# Swaps in a minibinder against a GNAT family N-acetyltransferase

The target is a GNAT family N-acetyltransferase from a Nitrososphaerota archaeon.

Target sequence: MPELRLLVASDAEKLARLLRTCWLDTYKGILPDSVIQTAITVWQSKESLLRGLRNPRAFYSGCFEDGKLVGMVSAGKIDEGTLKIFQLYVLPSHQRRGIGSRLMDAAIEHFKGAGKVVLDVEDGNQKGISFYSKYGFTYEGRTVVKIGGEEIPCLLGELHL

Starting binder: EKKYYNDERYLELFGDALVKAFEELNKKGVEDIDEVIREMFKIFDDVVDNADGKSPEEIEDEFSRRLEELVKKLVKKQ

Co-folded model of the target and the binder:
């Protein structure tokens, strides 16, 4: 039975491996290979993840099955009434089993008192777009993320609590 | 949250410099990526801590220059 718990610094290696798998699966063909490799090497590095895991204002939770980290969420409040989901990933092999919804629920419960939840999702990430819509998000706008000499269009999602 | 959120925004601002630097390190066969990341974050913290009153372009340029020097140093050390 998959179990949810807070992630701690000793989980950084497991978290890095999960994120590598999810990024390669999610963004192959959507982002340039150089951007994906930089993200895995820098943003999802053990050192970068430790910075987040040690931040007392950030929420990190993971879903474990038989000791294996199979999904994660990271989130934090960006103002008095707004929770932002920074990352939400579930291993491809464990998708469509409700794990993403359980992780989202955990983030929202941890931050009781927020009036809304926001996130960005890349236009090419149809699985993510569909998941957030089904969970209850509406897409209220667009933005562009510039990285690696590319402009990556994103949707701005909102969920009102 | 503010510190975590600020890291994300600055890592995004520095995206081109980071992609360029890590492509070069990979081409030159630099093996100790953990050392590179630790040294990069020292530069990152210093640039961010001194960002008051500077434009995003000035901040990115300073980070890019210092990151290029780090790459040259680490390639030479190999």
């Amino acid at each position: 039975m998959p179990e949810l718990r807070l992630l701690v610094a000793s989980d950084a290696e497991k978290l890095a491996r999960l994120l590598r798998t999810c990024w390669l699966d999610t963004y192959k063909g959507i982002l340039p290979d150089s951007v994906i490799q930089t993200a895995i090497t820098v943003w999802q590095s053990k050192e970068s993840l430790l910075r987040g895991l040690r931040n007392p204002r950030a929420f990190y939770s993971g879903c474990f099955e038989d000791g294996k980290l199979v999904g994660m969420v990271s989130a934090g409040k960006i103002d008095e009434g707004t929770l932002k989901i920074f990352q939400l990933y579930v291993l491809p092999s464990h998708q469509r089993r409700g794990i993403g919804s359980r992780l989202m629920d955990a983030a929202i419960e941890h931050f009781k008192g927020a009036g809304k939840v926001v996130l960005d999702v890349e236009d090419g990430n149809q699985k993510g777009i569909s998941f957030y819509s089904k969970y209850g998000f509406t897409y209220e706008g667009r933005t562009v993320v510039k990285i690696g000499g590319e402009e990556i269009p994103c949707l701005l999602g909102e969920l009102h609590l | 949250e503010k510190k975590y959120y600020n890291d994300e925004r600055y890592l995004e601002l520095f995206g081109d410099a980071l992609v360029k630097a890590f492509e070069e390190l990979n081409k030159k066969g630099v093996e100790d990526i953990d050392e590179v990341i630790r040294e990069m974050f020292k530069i990152f913290d210093d640039v961010v801590d001194n960002a008051d009153g500077k434009s995003p372009e000035e901040i990115e340029d300073e980070f890019s220059r210092r990151l290029e020097e780090l790459v040259k140093k680490l390639v030479k050390k190999q």

All structures and binding effects described here are computed, not measured.

## Along the binder's first helix

What happens when the binder takes glutamine in place of Asp7, arginine in place of Glu8 and glycine in place of Asp16? Asp7 forms a salt bridge with target Arg51, Glu8 grazes target Phe86, and Asp16 hydrogen-bonds to the backbone of target Gly148 and Gly149.

Result: The variant is predicted to weaken binding greatly and has no reliable placement. Losing two polar anchors may be responsible.

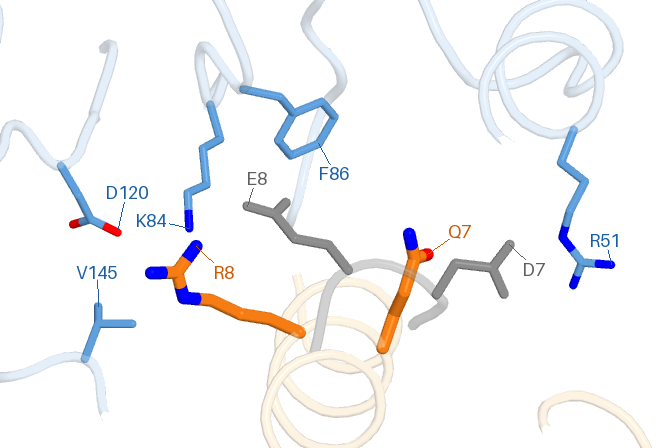
Binder swaps to Gln7 and Arg8 (old side chains gray, new orange) on the earlier pose, near target Arg51 and Phe86 (blue). These views use one predicted model apiece and draw its polar contacts as dashes; the text follows the consensus of the predictions, so the two can differ.

What about phenylalanine in place of Asp7, tyrosine in place of Arg9 and glutamine in place of Glu12? Asp7 pairs with target Arg51, Arg9 has no steady contact, and Glu12 brushes target Val145 and Lys146.

Result: The calculation strongly favors this variant, which becomes the working design. Phe7 lies against target Ser48, Arg51 and Gly52, and binder Glu8 gains a hydrogen bond to target Tyr60. A ring covering this helical surface may outweigh the salt bridge, though three swaps share the credit.

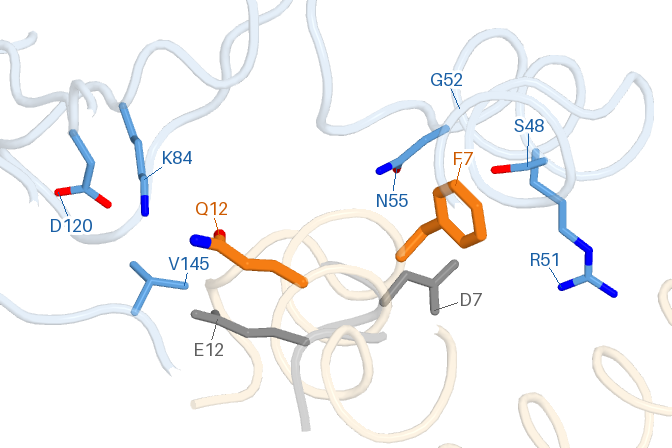
Binder swaps to Phe7 and Gln12, with target Ser48, Arg51, Gly52 and Lys84.

How does the binder fare with glutamate in place of both Lys3 and Asp16, and leucine in place of Val19? Lys3's backbone bonds to target Arg57, Asp16 meets target Lys146 through Gly148, and Val19 touches target Ser34, Val35, Thr38 and Ile147.

Result: The swaps are expected to hurt badly. No dependable pose emerges, and the contacts do not explain why.

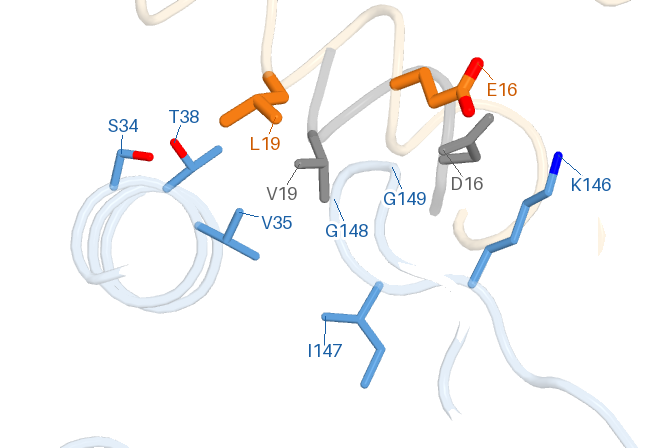
Binder swaps to Glu16 and Leu19, with target Thr38, Ile147 and Gly148.

What follows from serine in place of Glu1, glutamate in place of Asp16 and methionine in place of Glu23? Glu1 has no steady partner, Asp16 bonds to target Gly148's backbone, and Glu23 bonds to target Ser34.

Result: This set is predicted to strengthen binding and is carried forward. Glu16 hydrogen-bonds to the backbone of target Ile147, Gly148 and Gly149, so its extra reach probably suits that loop. Met23 makes only light contact.

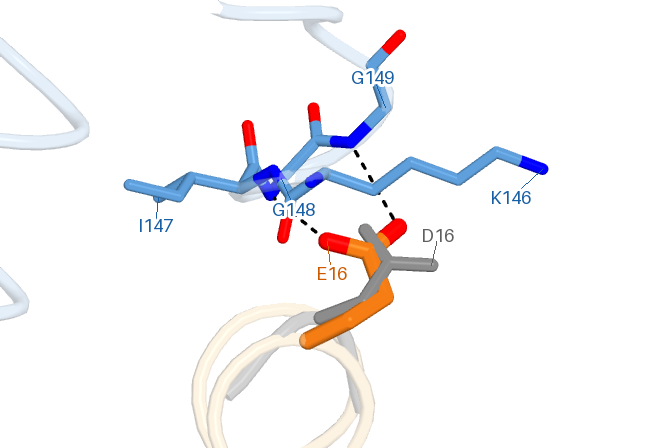
The binder swap to Glu16, with target Lys146 through Gly149.

## The N-terminal loop and the helix faces

What is the effect of phenylalanine in place of Tyr5, glycine in place of Asn6 and methionine in place of Glu8? Tyr5's backbone bonds to target Arg57, Asn6 skims that area, and Glu8 contacts target Tyr60 and Phe86.

Result: The combination is computed to be very unfavorable, with an uncertain pose. Glycine may loosen the loop, but no swap is isolated.

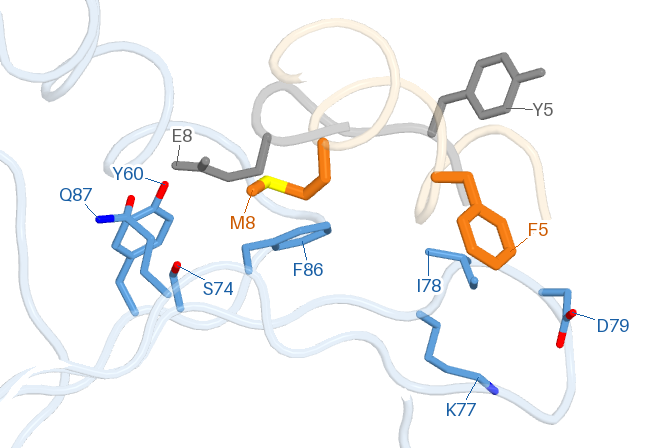
Binder swaps to Phe5 and Met8 on the earlier pose, with target Tyr60, Ile78 and Phe86.

How do tyrosine in place of Leu11, phenylalanine in place of Leu18 and leucine in place of Phe41 compare? Leu11 touches target Trp43, Leu18 target Val42, and Phe41 target Val42, Glu47, Ser48 and Arg51.

Result: Predicted binding weakens sharply, and the binder cannot be placed reliably. These nonpolar contacts may depend on shape as well as greasiness.

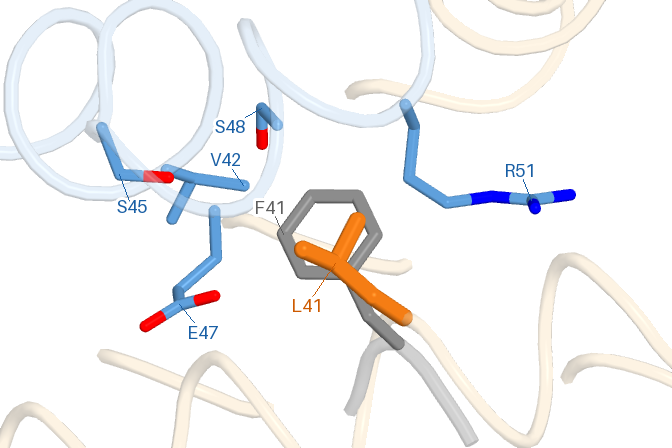
The binder swap to Leu41, with target Val42, Glu47, Ser48 and Arg51.

What happens with aspartate in place of both Phe7 and Glu16? Phe7 covers target Ser48, Arg51 and Gly52, while Glu16 bonds to the target's Ile147–Gly149 backbone.

Result: The calculation heavily disfavors the pair. Asp7 regains the salt bridge to target Arg51 and bonds to target Asn55, but Asp16 misses target Ile147's backbone and binder Glu8 leaves target Tyr60. The ring, the longer acid or both appear to matter.

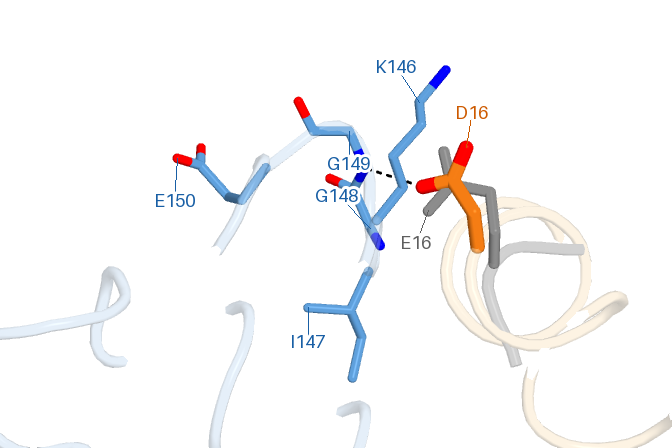
The binder swap to Asp16, with target Lys146 through Glu150.

What about tyrosine in place of Asn6, alanine in place of Tyr9 and glutamine in place of Gly15? Asn6 lightly touches target Asn55, Arg57, Lys77 and Phe86, Tyr9 has no steady contact, and Gly15 grazes target Trp43.

Result: These swaps are expected to hurt considerably. Gln15 presses against target Trp43, while binder Tyr4 loses target Ile78 and binder Phe7 loses target Ser48. Bulk at position 15 may nudge the helix away.

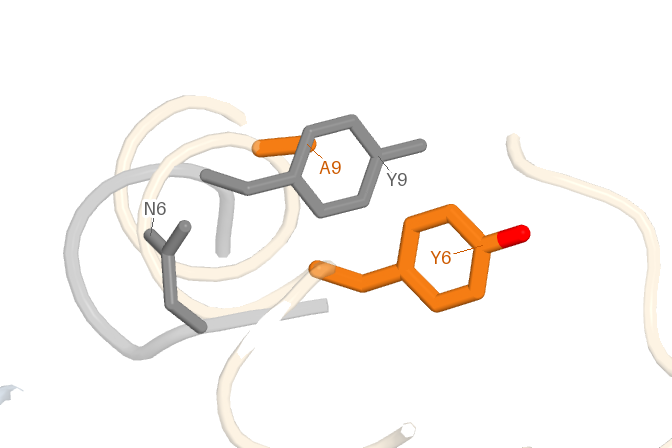
Binder swaps to Tyr6 and Ala9, with the old binder laid onto the new pose and no target residue near enough to draw.

What comes of arginine in place of Lys2, phenylalanine in place of Lys3 and leucine in place of Gln12? Both lysines bond through their backbones to target Arg57, and Gln12 bonds to target Lys84.

Result: The variant is computed to be highly unfavorable and lacks a trustworthy pose. Leucine's side chain cannot hydrogen-bond to target Lys84, which may contribute.

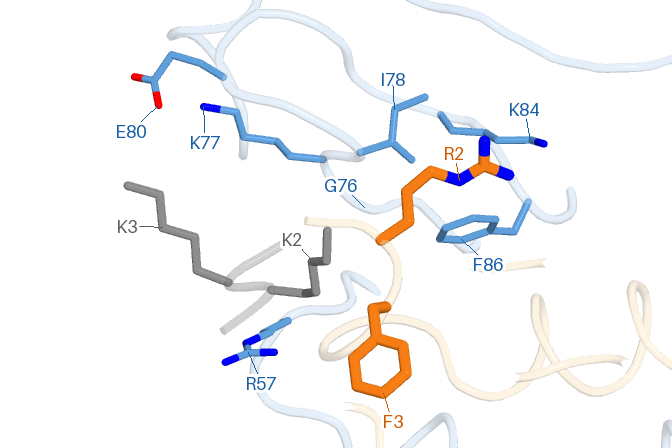
Binder swaps to Arg2 and Phe3 on the earlier pose, with target Arg57 and Glu80.

How does the binder respond to alanine in place of Leu11, leucine in place of Phe22, glutamate in place of Arg38 and tyrosine in place of Phe41? Leu11 meets target Trp43, Phe22 target Thr38, Thr41 and Val42, and Phe41 the target surface around Ser48. Arg38 brushes target Glu47.

Result: A large loss of binding is predicted, with no settled pose. Reduced nonpolar surface and a negative charge near target Glu47 are plausible causes.

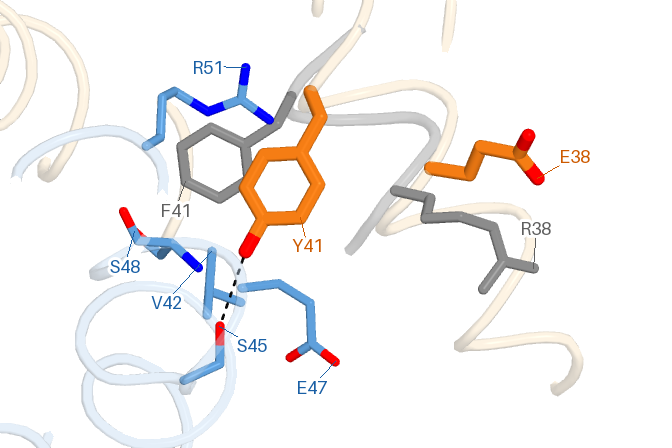
Binder swaps to Glu38 and Tyr41, with target Glu47, Ser48 and Arg51.

## Contacts around target Thr38

What about leucine in place of both Val19 and Phe22, glutamine in place of Met23 and phenylalanine in place of Ile37? Val19 touches target Thr38, Trp43 and Ile147, Phe22 and Ile37 share target Thr41 and Val42, and Met23 skims target Thr38.

Result: The calculation strongly disfavors this variant. The pose shifts, Leu22 makes only faint contact, and binder Asp34 approaches the like-charged target Glu47. Position 22 may need its broad ring.

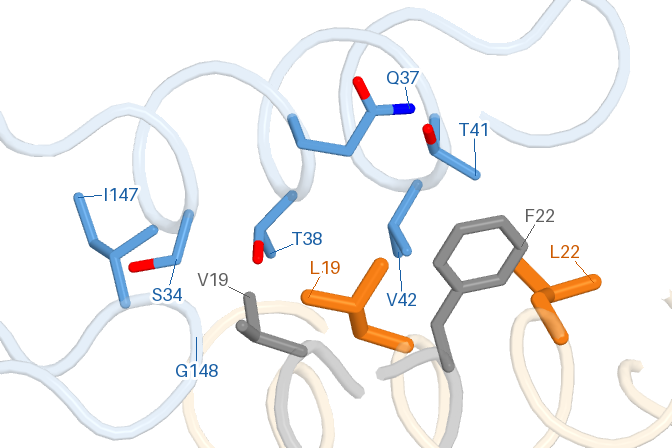
Binder swaps to Leu19 and Leu22, with target Thr38, Thr41 and Val42.

What do glutamate in place of Met23 and alanine in place of Glu68 do? Met23 grazes target Ser34, Thr38 and Gly148, while Glu68 has no steady partner.

Result: They are expected to hurt. Glu23 bonds to target Ser34, but the pose shifts and binder Tyr4 and Tyr5 lose contacts. That bond may draw the binder out of position.

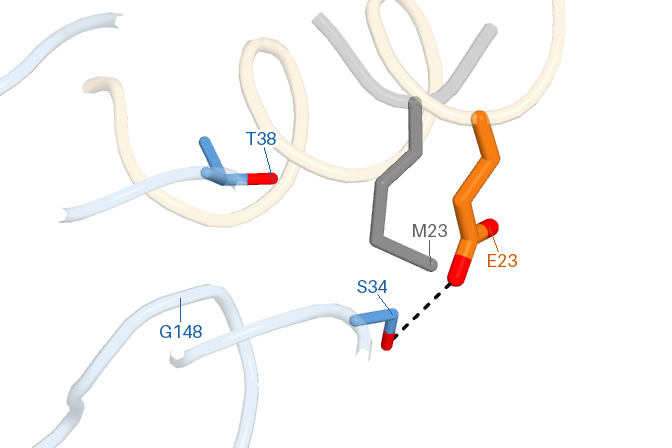
The binder swap to Glu23, with target Ser34, Thr38 and Gly148.

What happens with leucine in place of Val19 and glutamine in place of Lys20? Val19 rests against target Thr38, Trp43 and Ile147, and Lys20 has no lasting contact.

Result: The pair is computed to be favorable and joins the working design. Leu19 additionally reaches target Ala39, Val42 and Gly148, probably filling this pocket better, while Gln20 only skims the target. Leucine's earlier appearances in losing variants suggest that its benefit depends on the accompanying swaps.

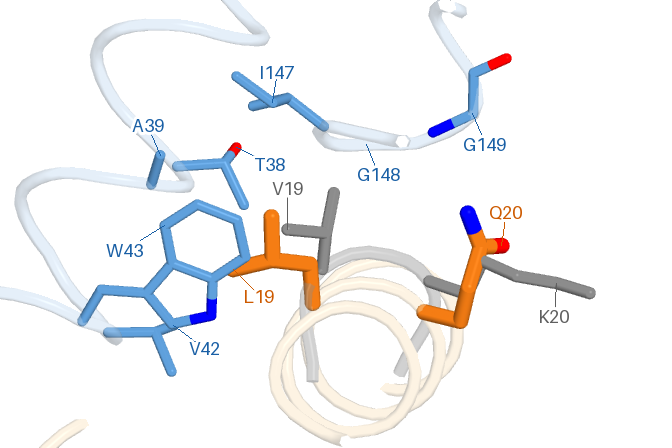
Binder swaps to Leu19 and Gln20, with target Thr38, Val42, Trp43 and Ile147.

## The N-terminal end and the second helix

How do glutamate in place of Lys3, leucine in place of Tyr5 and isoleucine in place of Val36 fare? Lys3's backbone bonds to target Arg57, which Tyr5 grazes, and Val36 has no steady contact.

Result: Predicted binding is essentially unchanged, so the working design stays. Glu3 keeps the bond, presumably because it uses the backbone.

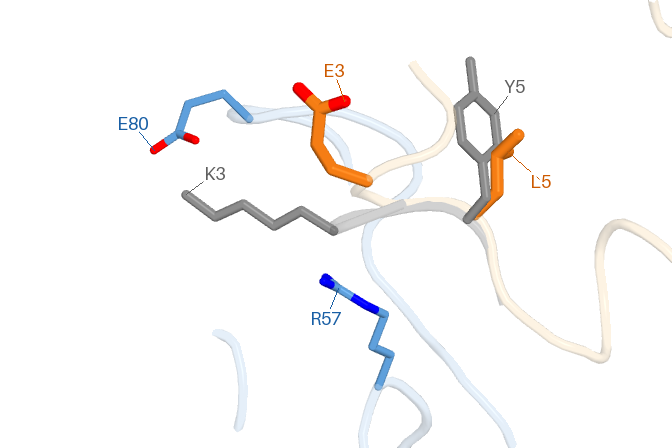
Binder swaps to Glu3 and Leu5, with target Arg57 and Glu80.

What about histidine in place of Arg38 and tryptophan in place of Lys42? Arg38 lies against target Glu47, and Lys42 brushes target Arg51.

Result: These swaps are predicted to weaken binding severely, leaving the pose unresolved. Losing positive charge near target Glu47 or adding a bulky ring could be responsible.

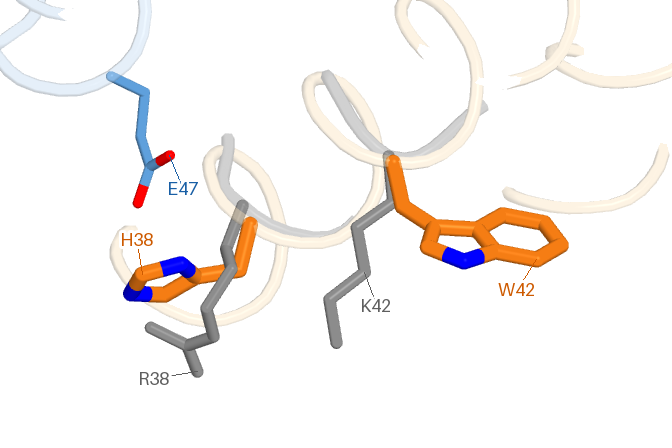
Binder swaps to His38 and Trp42 on the earlier pose, with target Glu47.

What follows from arginine in place of Tyr5 and leucine in place of Phe7? Tyr5 skims target Arg57, and Phe7 covers target Ser48, Arg51 and Gly52.

Result: The variant is strongly disfavored by the calculation and has no reliable placement. Arg5 may repel target Arg57, and leucine lacks phenylalanine's flat face.

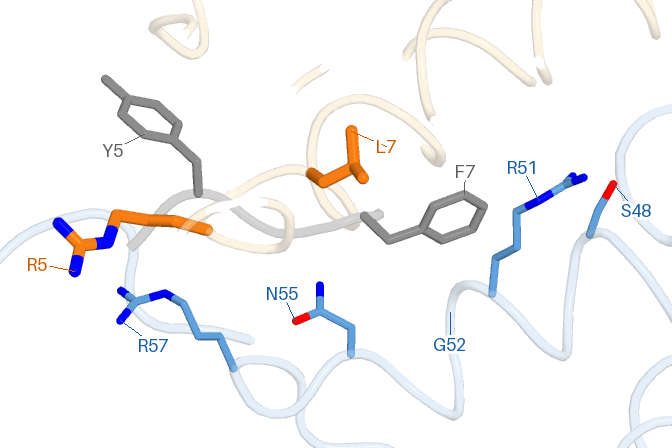
Binder swaps to Arg5 and Leu7, with target Arg51, Gly52 and Arg57.

What is the effect of serine in place of Asn6, proline in place of Glu8, serine in place of Ala17 and leucine in place of Ile59? Asn6 and Glu8 touch target Phe86, and Glu8 bonds to target Asn55 and Tyr60. The other two have no steady contacts.

Result: The swaps are expected to help and are kept. Ser6 meets target Arg57 and Ala58, Pro8 nestles against target Ala58, Tyr60 and Phe86, and binder Phe7's backbone bonds to target Asn55. Proline may steady the helix start while supplying nonpolar contact, though it is not tested alone.

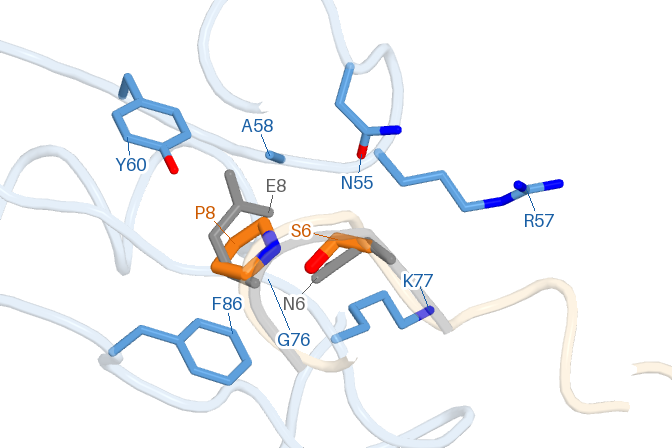
Binder swaps to Ser6 and Pro8, with target Ala58, Tyr60 and Phe86.

## What this target wants

That last variant is the best overall, with a confidently modelled interface and far stronger predicted binding than the start.

Final binder: SKKYYSFPYYLQLFGESLLQAFMELNKKGVEDIDEVIREMFKIFDDVVDNADGKSPEELEDEFSRRLEELVKKLVKKQ

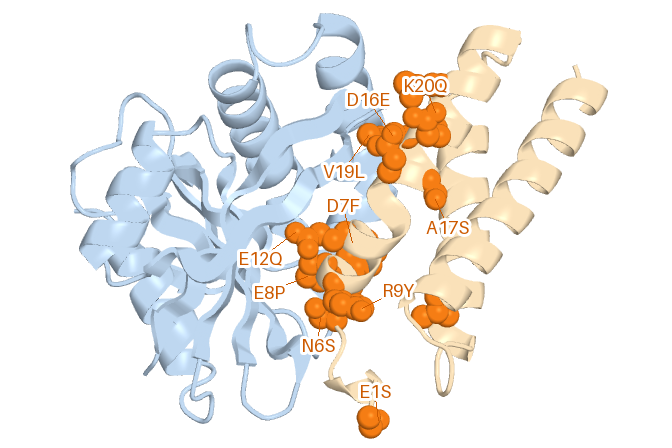
The final complex, with the target pale blue, the binder pale orange and changed side chains as orange spheres.

Since the swaps come in groups, single-position preferences are inferences. The predictions favor a binder with an aromatic ring at 7 over target Arg51 and Gly52, proline at 8 beside target Tyr60 and Phe86, and glutamine at 12 for target Lys84. They favor glutamate at 16 for the target's Gly148–Gly149 backbone, leucine at 19 between target Trp43 and Ile147, and methionine at 23. Binder Phe22, Ile37 and Phe41 cover the target's helical surface from Thr38 to Arg51, where binder Asp45 adds a salt bridge.

The predictions argue against replacing the binder's phenylalanines at 7, 22 or 41, enlarging its Gly15, removing its acid at 16, or giving up its Arg38 near target Glu47.